# Minibinder variants against a GntR family regulator

The target is a DNA-binding transcriptional regulator of the GntR family from Fusobacteriaceae, possibly just one domain of it. Its binding site is a mostly helical surface where leucine and aromatic side chains lie among lysines and acidic residues. A 90-residue minibinder covers it with its first helix and the following loop.

Target sequence: MKSYKNLKEKAYEIIKNKIIMIEFKPGEYLEEKVLSELLEISRTPIREALNVLENEGWIESFPRKGIFVTRIDEEKIDEIYEVRKNFDPLILKMAAKNLSPLKLNLFKHKFENYEEMLEDEFLKYDADFHSYVHSAVKNKYVLKMMKNVYEHNRRIRRLGVQKVPHQRIVDSNKEHLEMIDLILNGEIDKAADLLRKHIENSHKYYLNVLLDKDL

Starting binder: NAERIRRLKIELSMAQFDLGFAQESLRQVQNGVENIFIPEGYTLDADEDVDEDELTPEERRQLRIRQLRRLIARIIRLIQRLIRQIRALQ

Here is the predicted structure of the unmutated complex.
Amino acid sequence: MKSYKNLKEKAYEIIKNKIIMIEFKPGEYLEEKVLSELLEISRTPIREALNVLENEGWIESFPRKGIFVTRIDEEKIDEIYEVRKNFDPLILKMAAKNLSPLKLNLFKHKFENYEEMLEDEFLKYDADFHSYVHSAVKNKYVLKMMKNVYEHNRRIRRLGVQKVPHQRIVDSNKEHLEMIDLILNGEIDKAADLLRKHIENSHKYYLNVLLDKDL
Amino acid sequence: NAERIRRLKIELSMAQFDLGFAQESLRQVQNGVENIFIPEGYTLDADEDVDEDELTPEERRQLRIRQLRRLIARIIRLIQRLIRQIRALQ
Repeated sequence: MKSYKNLKEKAYEIIKNKIIMIEFKPGEYLEEKVLSELLEISRTPIREALNVLENEGWIESFPRKGIFVTRIDEEKIDEIYEVRKNFDPLILKMAAKNLSPLKLNLFKHKFENYEEMLEDEFLKYDADFHSYVHSAVKNKYVLKMMKNVYEHNRRIRRLGVQKVPHQRIVDSNKEHLEMIDLILNGEIDKAADLLRKHIENSHKYYLNVLLDKDL
Repeated sequence: NAERIRRLKIELSMAQFDLGFAQESLRQVQNGVENIFIPEGYTLDADEDVDEDELTPEERRQLRIRQLRRLIARIIRLIQRLIRQIRALQ
């Protein structure tokens, strides 16, 4: 029976999602008792979930001071984007044959509205597009290897929502449109090269935004 | 009222996009595809009494079909609510 492991996994997923969604903010103090009461899960599965979260870089434990949500700093952004710059283009090549033209055209239709697209829309469709491409990889080892990186990147994206300049939205979505057209035309190597450049532009953007926020 | 209607229409457009993806994911699972895309912000309803690791592949597929049908129903209710809200402001 797995009821004990199911409670640990439930606690892990709920706490991780609250960290990703910035419901638990970078640097926020977390307490086992409060989490146990909030989630209505006993302290043992909570503690076990917190251990996994620490190993994955979501929290830090300090003796006598407690448990804190990790901050996002320049080093973390650089490390996440180093992985993305090198692997996302390869992942696109692996996923390409499994991408649905119907789904790609749904994205294309949304990205064509870049002149009027708001920050919330941009956050959603940018995240969904990249997640869709990653999800089309059938190799389970690749998906497992990249999961932590992509989840940390989801948190990075959310820190920038309220301050995305309109020109950033326009430029990024023009890159999305060109990428989709290249994929639909079977020009996958060119799409991968454009994706690498797109990620480099995103890296520079998030470094500037987050360093200005002193997060 | 014009700005509120505009924001609601954007939410409606996003929900319609999510519906299209969930419907395609359901079709793919019905045709044997195991990996599915779920739009960000959605989760499939968990059944806390079911150990998915103990399910046969066919039992797991049927669980995913039920989960996706429930997700689709939630998105349709959201769309209907948004449409009613827009109509009430016009």

All structures and binding changes here come from computational prediction, not from laboratory measurement. Each step makes swaps in the binder and is compared with the best design so far. Swaps carry forward only where stated.

## The loop and the first helix

Step 1 is Phe37Ala, at a loop residue lying against the target's Asp128, Ser131 and Tyr132. The swap is predicted to improve binding and carries forward. Alanine reaches only target Tyr132, and binder Phe21 loses touch with target Leu106. The contacts do not explain the gain.

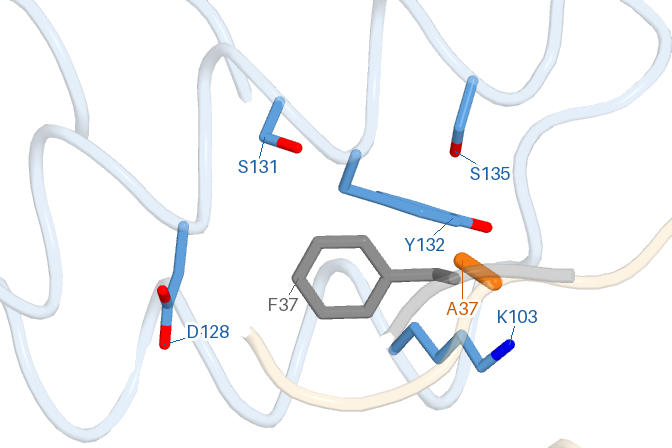
Phe37Ala near target Asp128, Ser131 and Tyr132, with the old side chain gray, the new one orange and target residues blue. In every panel, a dashed line is a polar contact in that particular model; the text counts only contacts that most of the models share.

Step 2 combines Arg7Leu, Ser13Asp and Glu24Gln in the first helix. Arg7 forms a salt bridge with target Asp120, Ser13 hydrogen-bonds to target Lys110, and Glu24 to target Ser100 while resting on Leu102 and Lys103. The variant ranks far worse. Leu7 makes no steady contact, and Gln24 keeps only target Lys103. Asp13 pairs with target Lys110 but sits near acidic Glu121. Lost polar contacts and charge repulsion may both contribute.

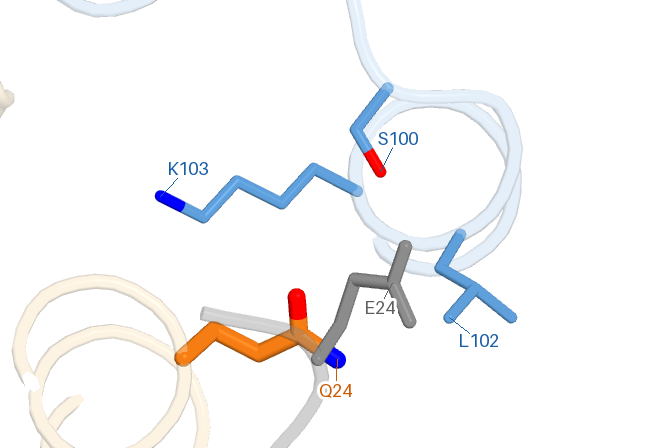
Glu24Gln beside target Ser100, Leu102 and Lys103.

Step 3 makes Phe21Met and Gln28Glu. Phe21 lies against target Lys103, Phe107 and Tyr132, and Gln28 hydrogen-bonds to that lysine. The pair is predicted to boost binding, and both swaps are kept. Met21 trades target Tyr132 for Leu106, Glu28 forms a salt bridge with target Lys103, and binder Glu40 gains one with target Arg158. Methionine's flexibility or the charge pairing could be responsible.

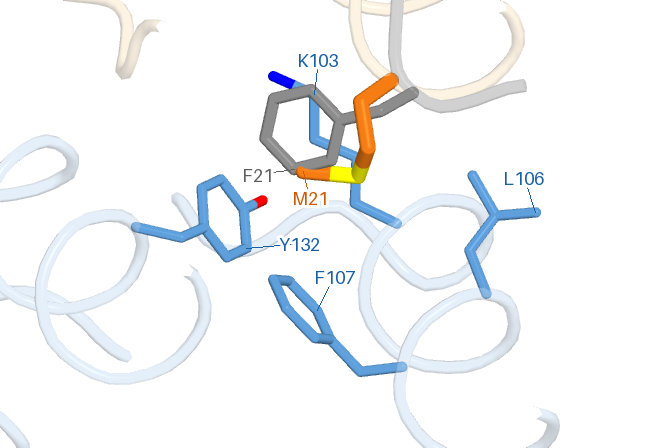
Phe21Met among target Lys103, Leu106, Phe107 and Tyr132.

## The middle of the first helix

Step 4 brings Phe17Ile, Asp18Thr and Glu48Lys. Phe17 nestles among target Leu106, Phe107, Lys110 and Tyr125, Asp18 pairs with target Lys124, and loop residue Glu48 has no steady partner. The variant underperforms badly in silico. It cannot be placed reliably on the target, so its contacts are unknown. Removing aromatic packing and a salt bridge together is a plausible cause.

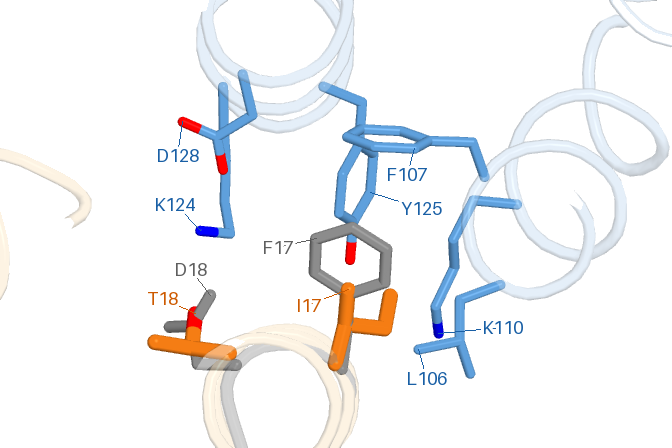
Phe17Ile and Asp18Thr, laid onto the earlier design's pose, near target Phe107, Lys124 and Tyr125.

Step 5 tries Asp18Ile and Glu48Arg. Asp18 sits near target Asp128 as well as its partner Lys124, while Glu48 is free of the target. These swaps are expected to hurt considerably. Neither new residue holds a contact, and binder Glu40 loses target Arg158. Losing the Lys124 bridge probably outweighs any relief from repulsion, although the charge reversal at binder position 48 may also matter.

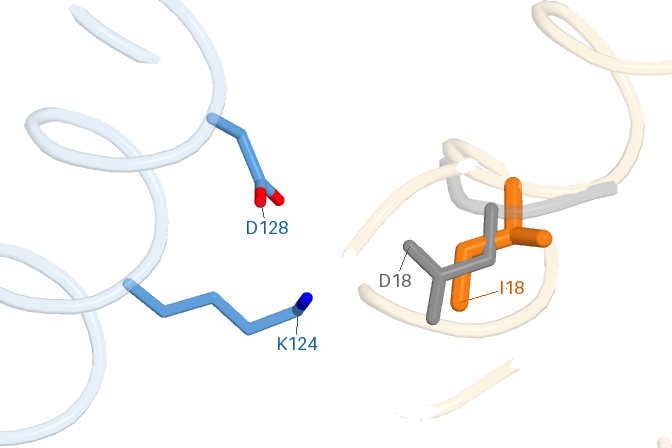
Asp18Ile opposite target Lys124 and Asp128.

Step 6 pairs Met21Trp with Glu40Asp. Met21 touches target Lys103, Leu106 and Phe107; Glu40, in the loop, has a backbone hydrogen bond with target Asp128 and a salt bridge with Arg158. The result ranks much worse. Asp40 keeps both links and adds target Arg154, whereas Trp21 lies on target Phe107 and Tyr132, away from Lys103 and Leu106. The bulky tryptophan seems the likelier problem.

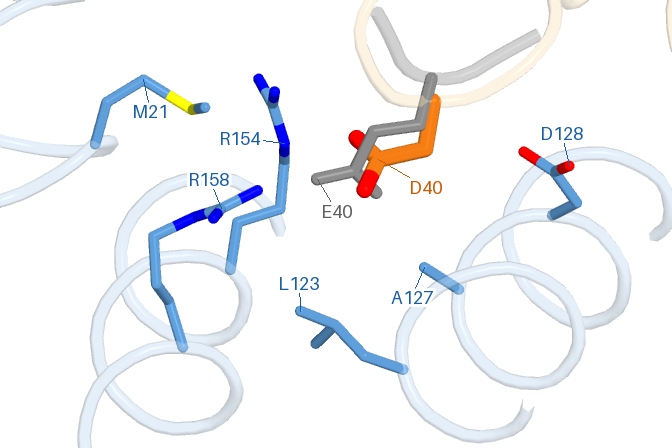
Glu40Asp near target Asp128, Arg154 and Arg158.

## The ends of the first helix

Step 7 introduces Arg6Gly, Ile10Trp and Asp49Lys. Arg6 grazes target Leu118, Ile10 rests on target Glu121, and loop residue Asp49 has no stable contact. The set is predicted to impair binding severely. Trp10 covers target Leu118 and Glu121, binder Ala46 meets the target's N-terminus, and Gly6 and Lys49 have no partners. The added contacts do not explain the drop, though glycine may destabilize the helix.

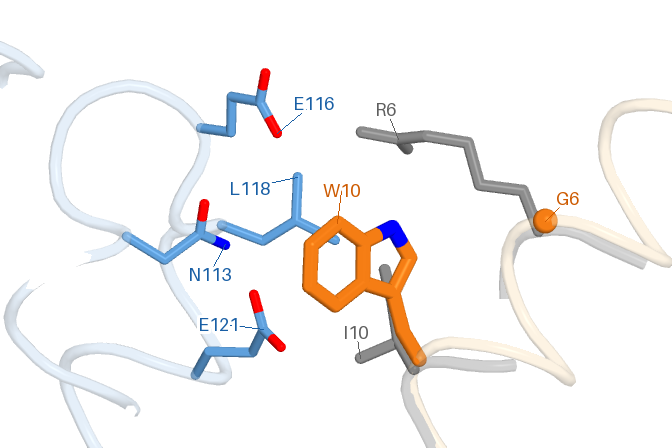
Ile10Trp and Arg6Gly near target Leu118 and Glu121.

Step 8 is Glu24Asp alone, shortening a side chain that hydrogen-bonds to target Ser100 and lies along Leu102 and Lys103. It ranks about the same. Asp24 preserves these contacts and adds a salt bridge to target Lys103, so either acid appears to suit this spot.

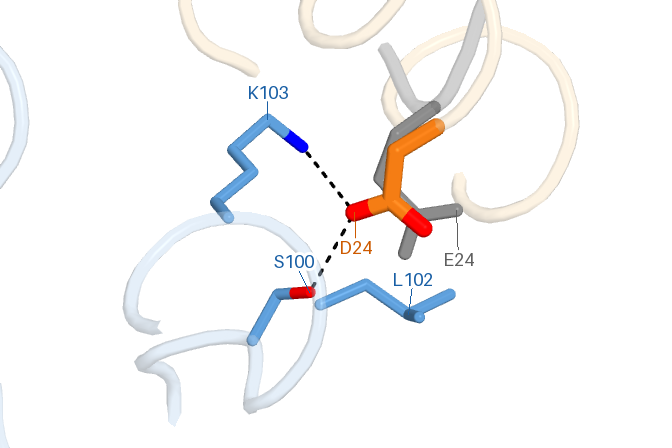
Glu24Asp beside target Ser100, Leu102 and Lys103.

## Along the loop

Step 9 makes Glu34Gln, Ile36Val and Glu40Gln. Glu34 and Ile36 only brush target Lys140 and Ser135, respectively, while Glu40 engages target Asp128 and Arg158. Predicted binding is essentially unchanged. Gln34 makes a backbone hydrogen bond with target Lys138, Val36 has no steady contact, and Gln40 hydrogen-bonds to target Ser131 instead. The new bonds may offset those lost.

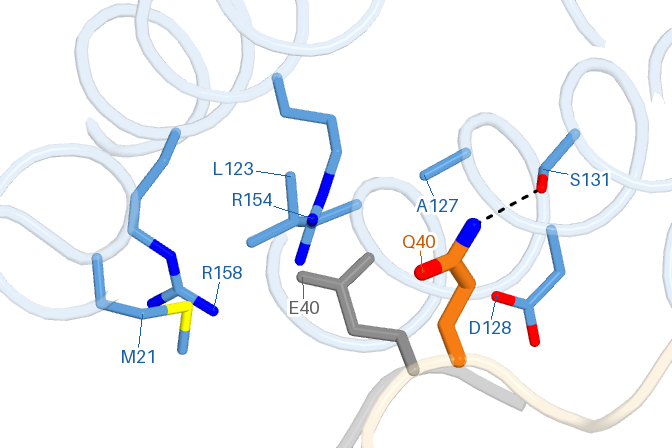
Glu40Gln among target Asp128, Ser131, Arg154 and Arg158.

Step 10 tests Glu34Asn and Glu48Thr, the former at the fringe of target Lys140 and the latter without a partner. The variant performs comparably in silico. Neither replacement holds on to the target, suggesting that these glutamates contribute little.

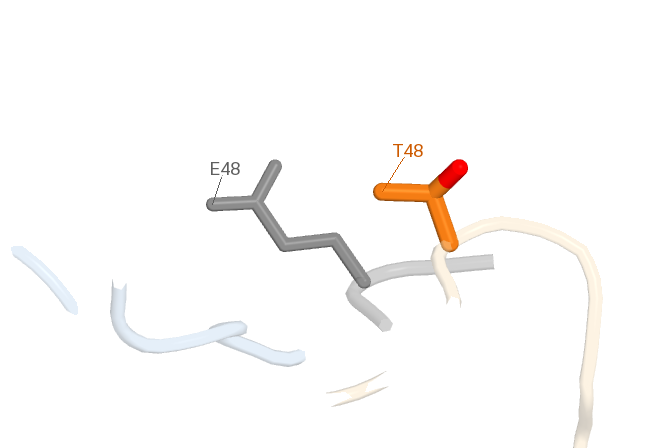
Glu48Thr, with the old binder laid onto the new pose and no target residue close enough to draw.

## The helix face and its flanks

Step 11 combines Met14Asp and Met21Ile. Met14 lies across target Asp120, Glu121 and Lys124, and Met21 across target Lys103, Leu106 and Phe107. The swaps are predicted to diminish binding. Asp14 bonds with target Lys110 and Tyr125 but brings its charge near Glu121. Ile21 misses target Phe107, and binder Glu40 loses target Arg158. Repulsion and thinner packing may outweigh the new bonds.

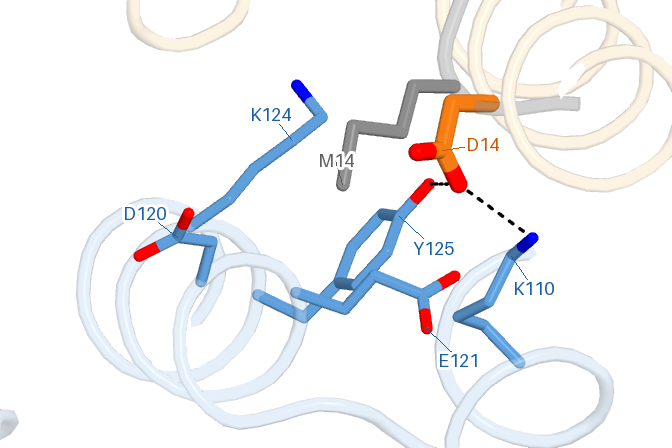
Met14Asp near target Lys110, Glu121 and Tyr125.

Step 12 brings Glu28Gln, Glu48Asp and, in the second helix, Leu71Ala. Of the old residues, only Glu28 has a steady partner, target Lys103. The ranking hardly moves. In a shifted pose, Gln28 hydrogen-bonds to that lysine, Asp48 touches target Ser3, and binder Glu40 loses its bonds to target Asp128 and Arg158. A neutral hydrogen bond may suffice at position 28.

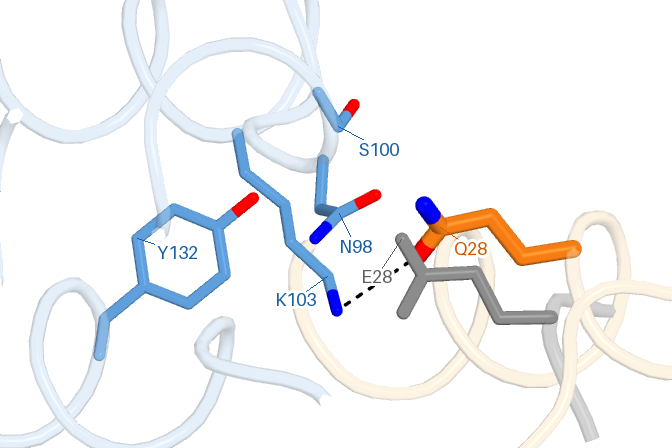
Glu28Gln near target Asn98, Ser100, Lys103 and Tyr132.

Step 13 makes Ile10Lys, Glu24Asp and Ala37Phe. Ile10 touches target Glu121, Glu24 meets target Ser100, Leu102 and Lys103, and Ala37 touches target Tyr132. This variant outperforms the best design so far in silico, and all three swaps carry forward. The old contacts persist, with new salt bridges from Lys10 to target Asp120 and from Asp24 to target Lys103. Phe37 adds target Lys103, Asp128 and Ser131. Since Glu24Asp alone is neutral and step 1 favors alanine, Lys10 is a plausible contributor, but it is not tested separately.

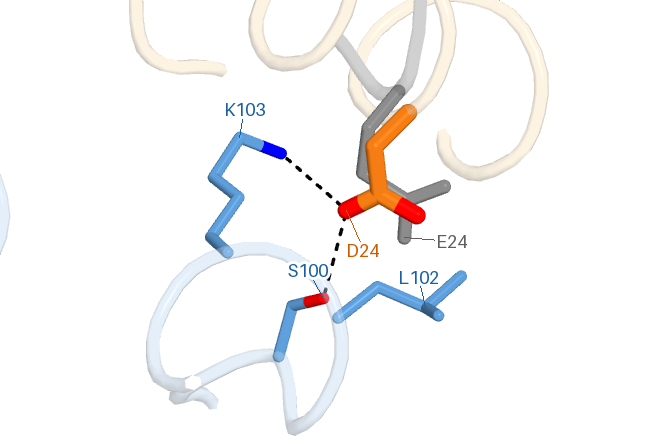
Glu24Asp facing target Ser100, Leu102 and Lys103.

Step 14 changes the loop with Glu40Ile and Asp53Asn. Glu40 now pairs with target Arg154 and has its backbone bond with Asp128; Asp53 skims target Lys5. The variant ranks about level. Ile40 retains the backbone bond and rests on target Ala127 and Ser131, while Asn53 has no partner. Packing and reduced repulsion may compensate for the missing salt bridge.

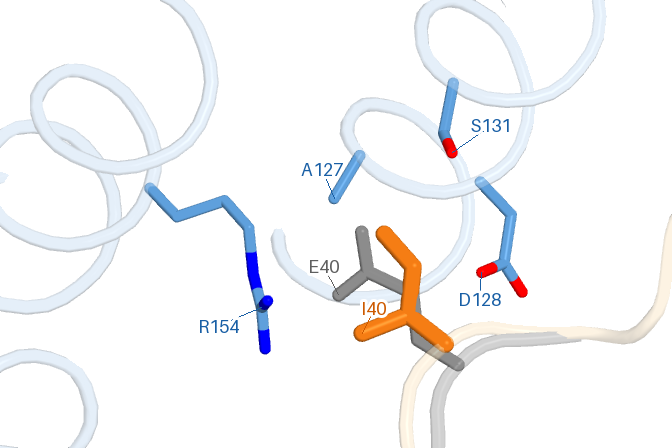
Glu40Ile among target Ala127, Asp128, Ser131 and Arg154.

Step 15 tries Ser25Val and Arg27Ala, late in the first helix. Ser25 hydrogen-bonds to target Lys103, and Arg27 lightly touches target Ser100 and Leu102. The pair is expected to hurt greatly. Both positions lose contact, and binder Asp24 lets go of target Ser100 and Leu102. The polar contacts here may depend on one another.

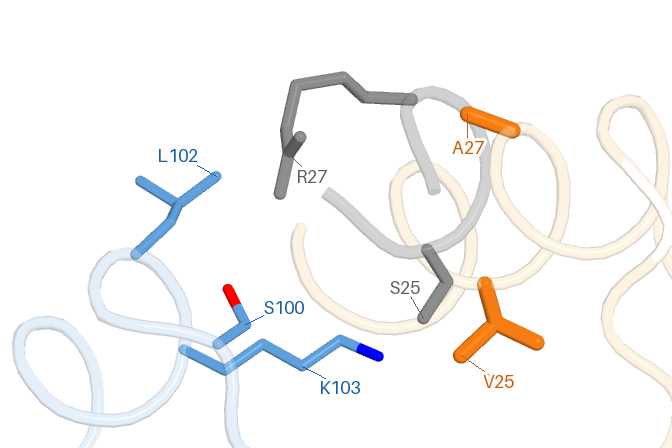
Ser25Val and Arg27Ala near target Ser100, Leu102 and Lys103.

## The patch around target Phe107 and Tyr125

Step 16 combines Ser13Asp, Phe17Asn and Glu28Arg. Ser13 bonds to target Lys110, Phe17 sits among target Leu106, Phe107, Lys110 and Tyr125, and Glu28 pairs with target Lys103. The variant ranks far worse. Its pose shifts, and although Asp13 bonds with target Lys110 and Tyr125, Asn17 scarcely reaches them and Arg28 has no partner. Lost hydrophobic packing and a positive charge near target Lys103 are both likely costs.

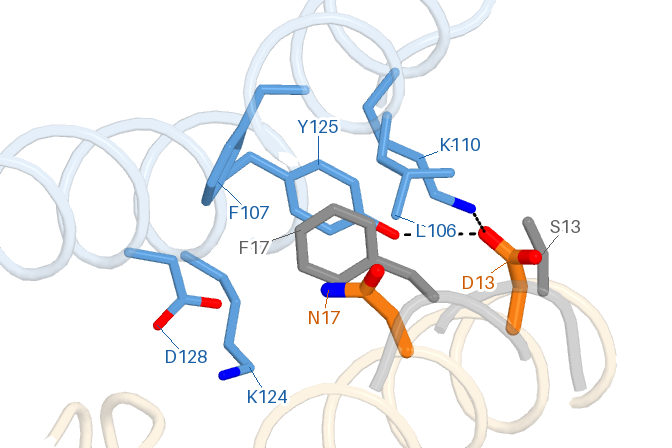
Phe17Asn and Ser13Asp near target Leu106, Phe107, Lys110 and Tyr125.

Step 17 makes Phe17Glu and Met21Ile, replacing residues that share target Leu106 and Phe107. The swaps are predicted to diminish binding sharply. The binder shifts, Glu17 bonds with target Lys110 and Tyr125, and Ile21 merely grazes target Asp128. Binder Ser13 and Asp24 lose hydrogen bonds too. Polar bonds apparently cannot replace the nonpolar cover over this patch.

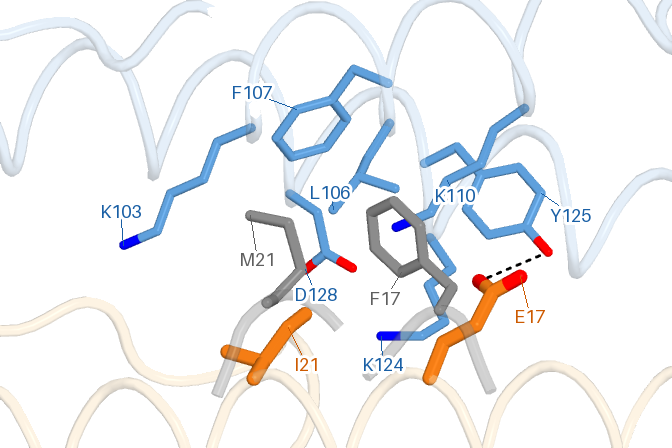
Phe17Glu and Met21Ile near target Leu106, Phe107, Lys110 and Tyr125.

## The whole interface

The best design overall comes from step 13 and ranks far better than the start. It carries Ile10Lys, Phe21Met, Glu24Asp and Gln28Glu, with position 37 back at phenylalanine.

Final binder: NAERIRRLKKELSMAQFDLGMAQDSLREVQNGVENIFIPEGYTLDADEDVDEDELTPEERRQLRIRQLRRLIARIIRLIQRLIRQIRALQ

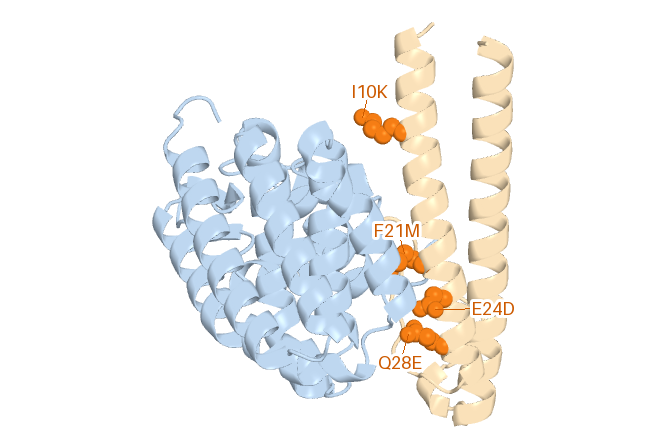
The final complex, with the target pale blue, the binder pale orange and side chains that differ from the start as orange spheres.

The predictions favor a nonpolar stripe along the binder's first helix: Phe17 and flexible Met21 over target Leu106 and Phe107, with Met14 against target Glu121 and Lys124. Around it they favor complementary polar groups, with Lys10 facing target Asp120, Ser13 facing target Lys110 and Asp18 facing target Lys124. Target Lys103 is best served by an acid at binder position 24, serine at 25, and glutamate or glutamine at 28. The loop is more permissive, accepting varied side chains at 34 and 40 and needing no ring at 37.

The predictions disfavor polar residues at binder position 17, aspartate at 13 or 14, tryptophan or isoleucine at 21, loss of the acid at 18 or 24, valine at 25 and arginine at 28. These cautions all come from combined swaps, so each residue's share remains an inference.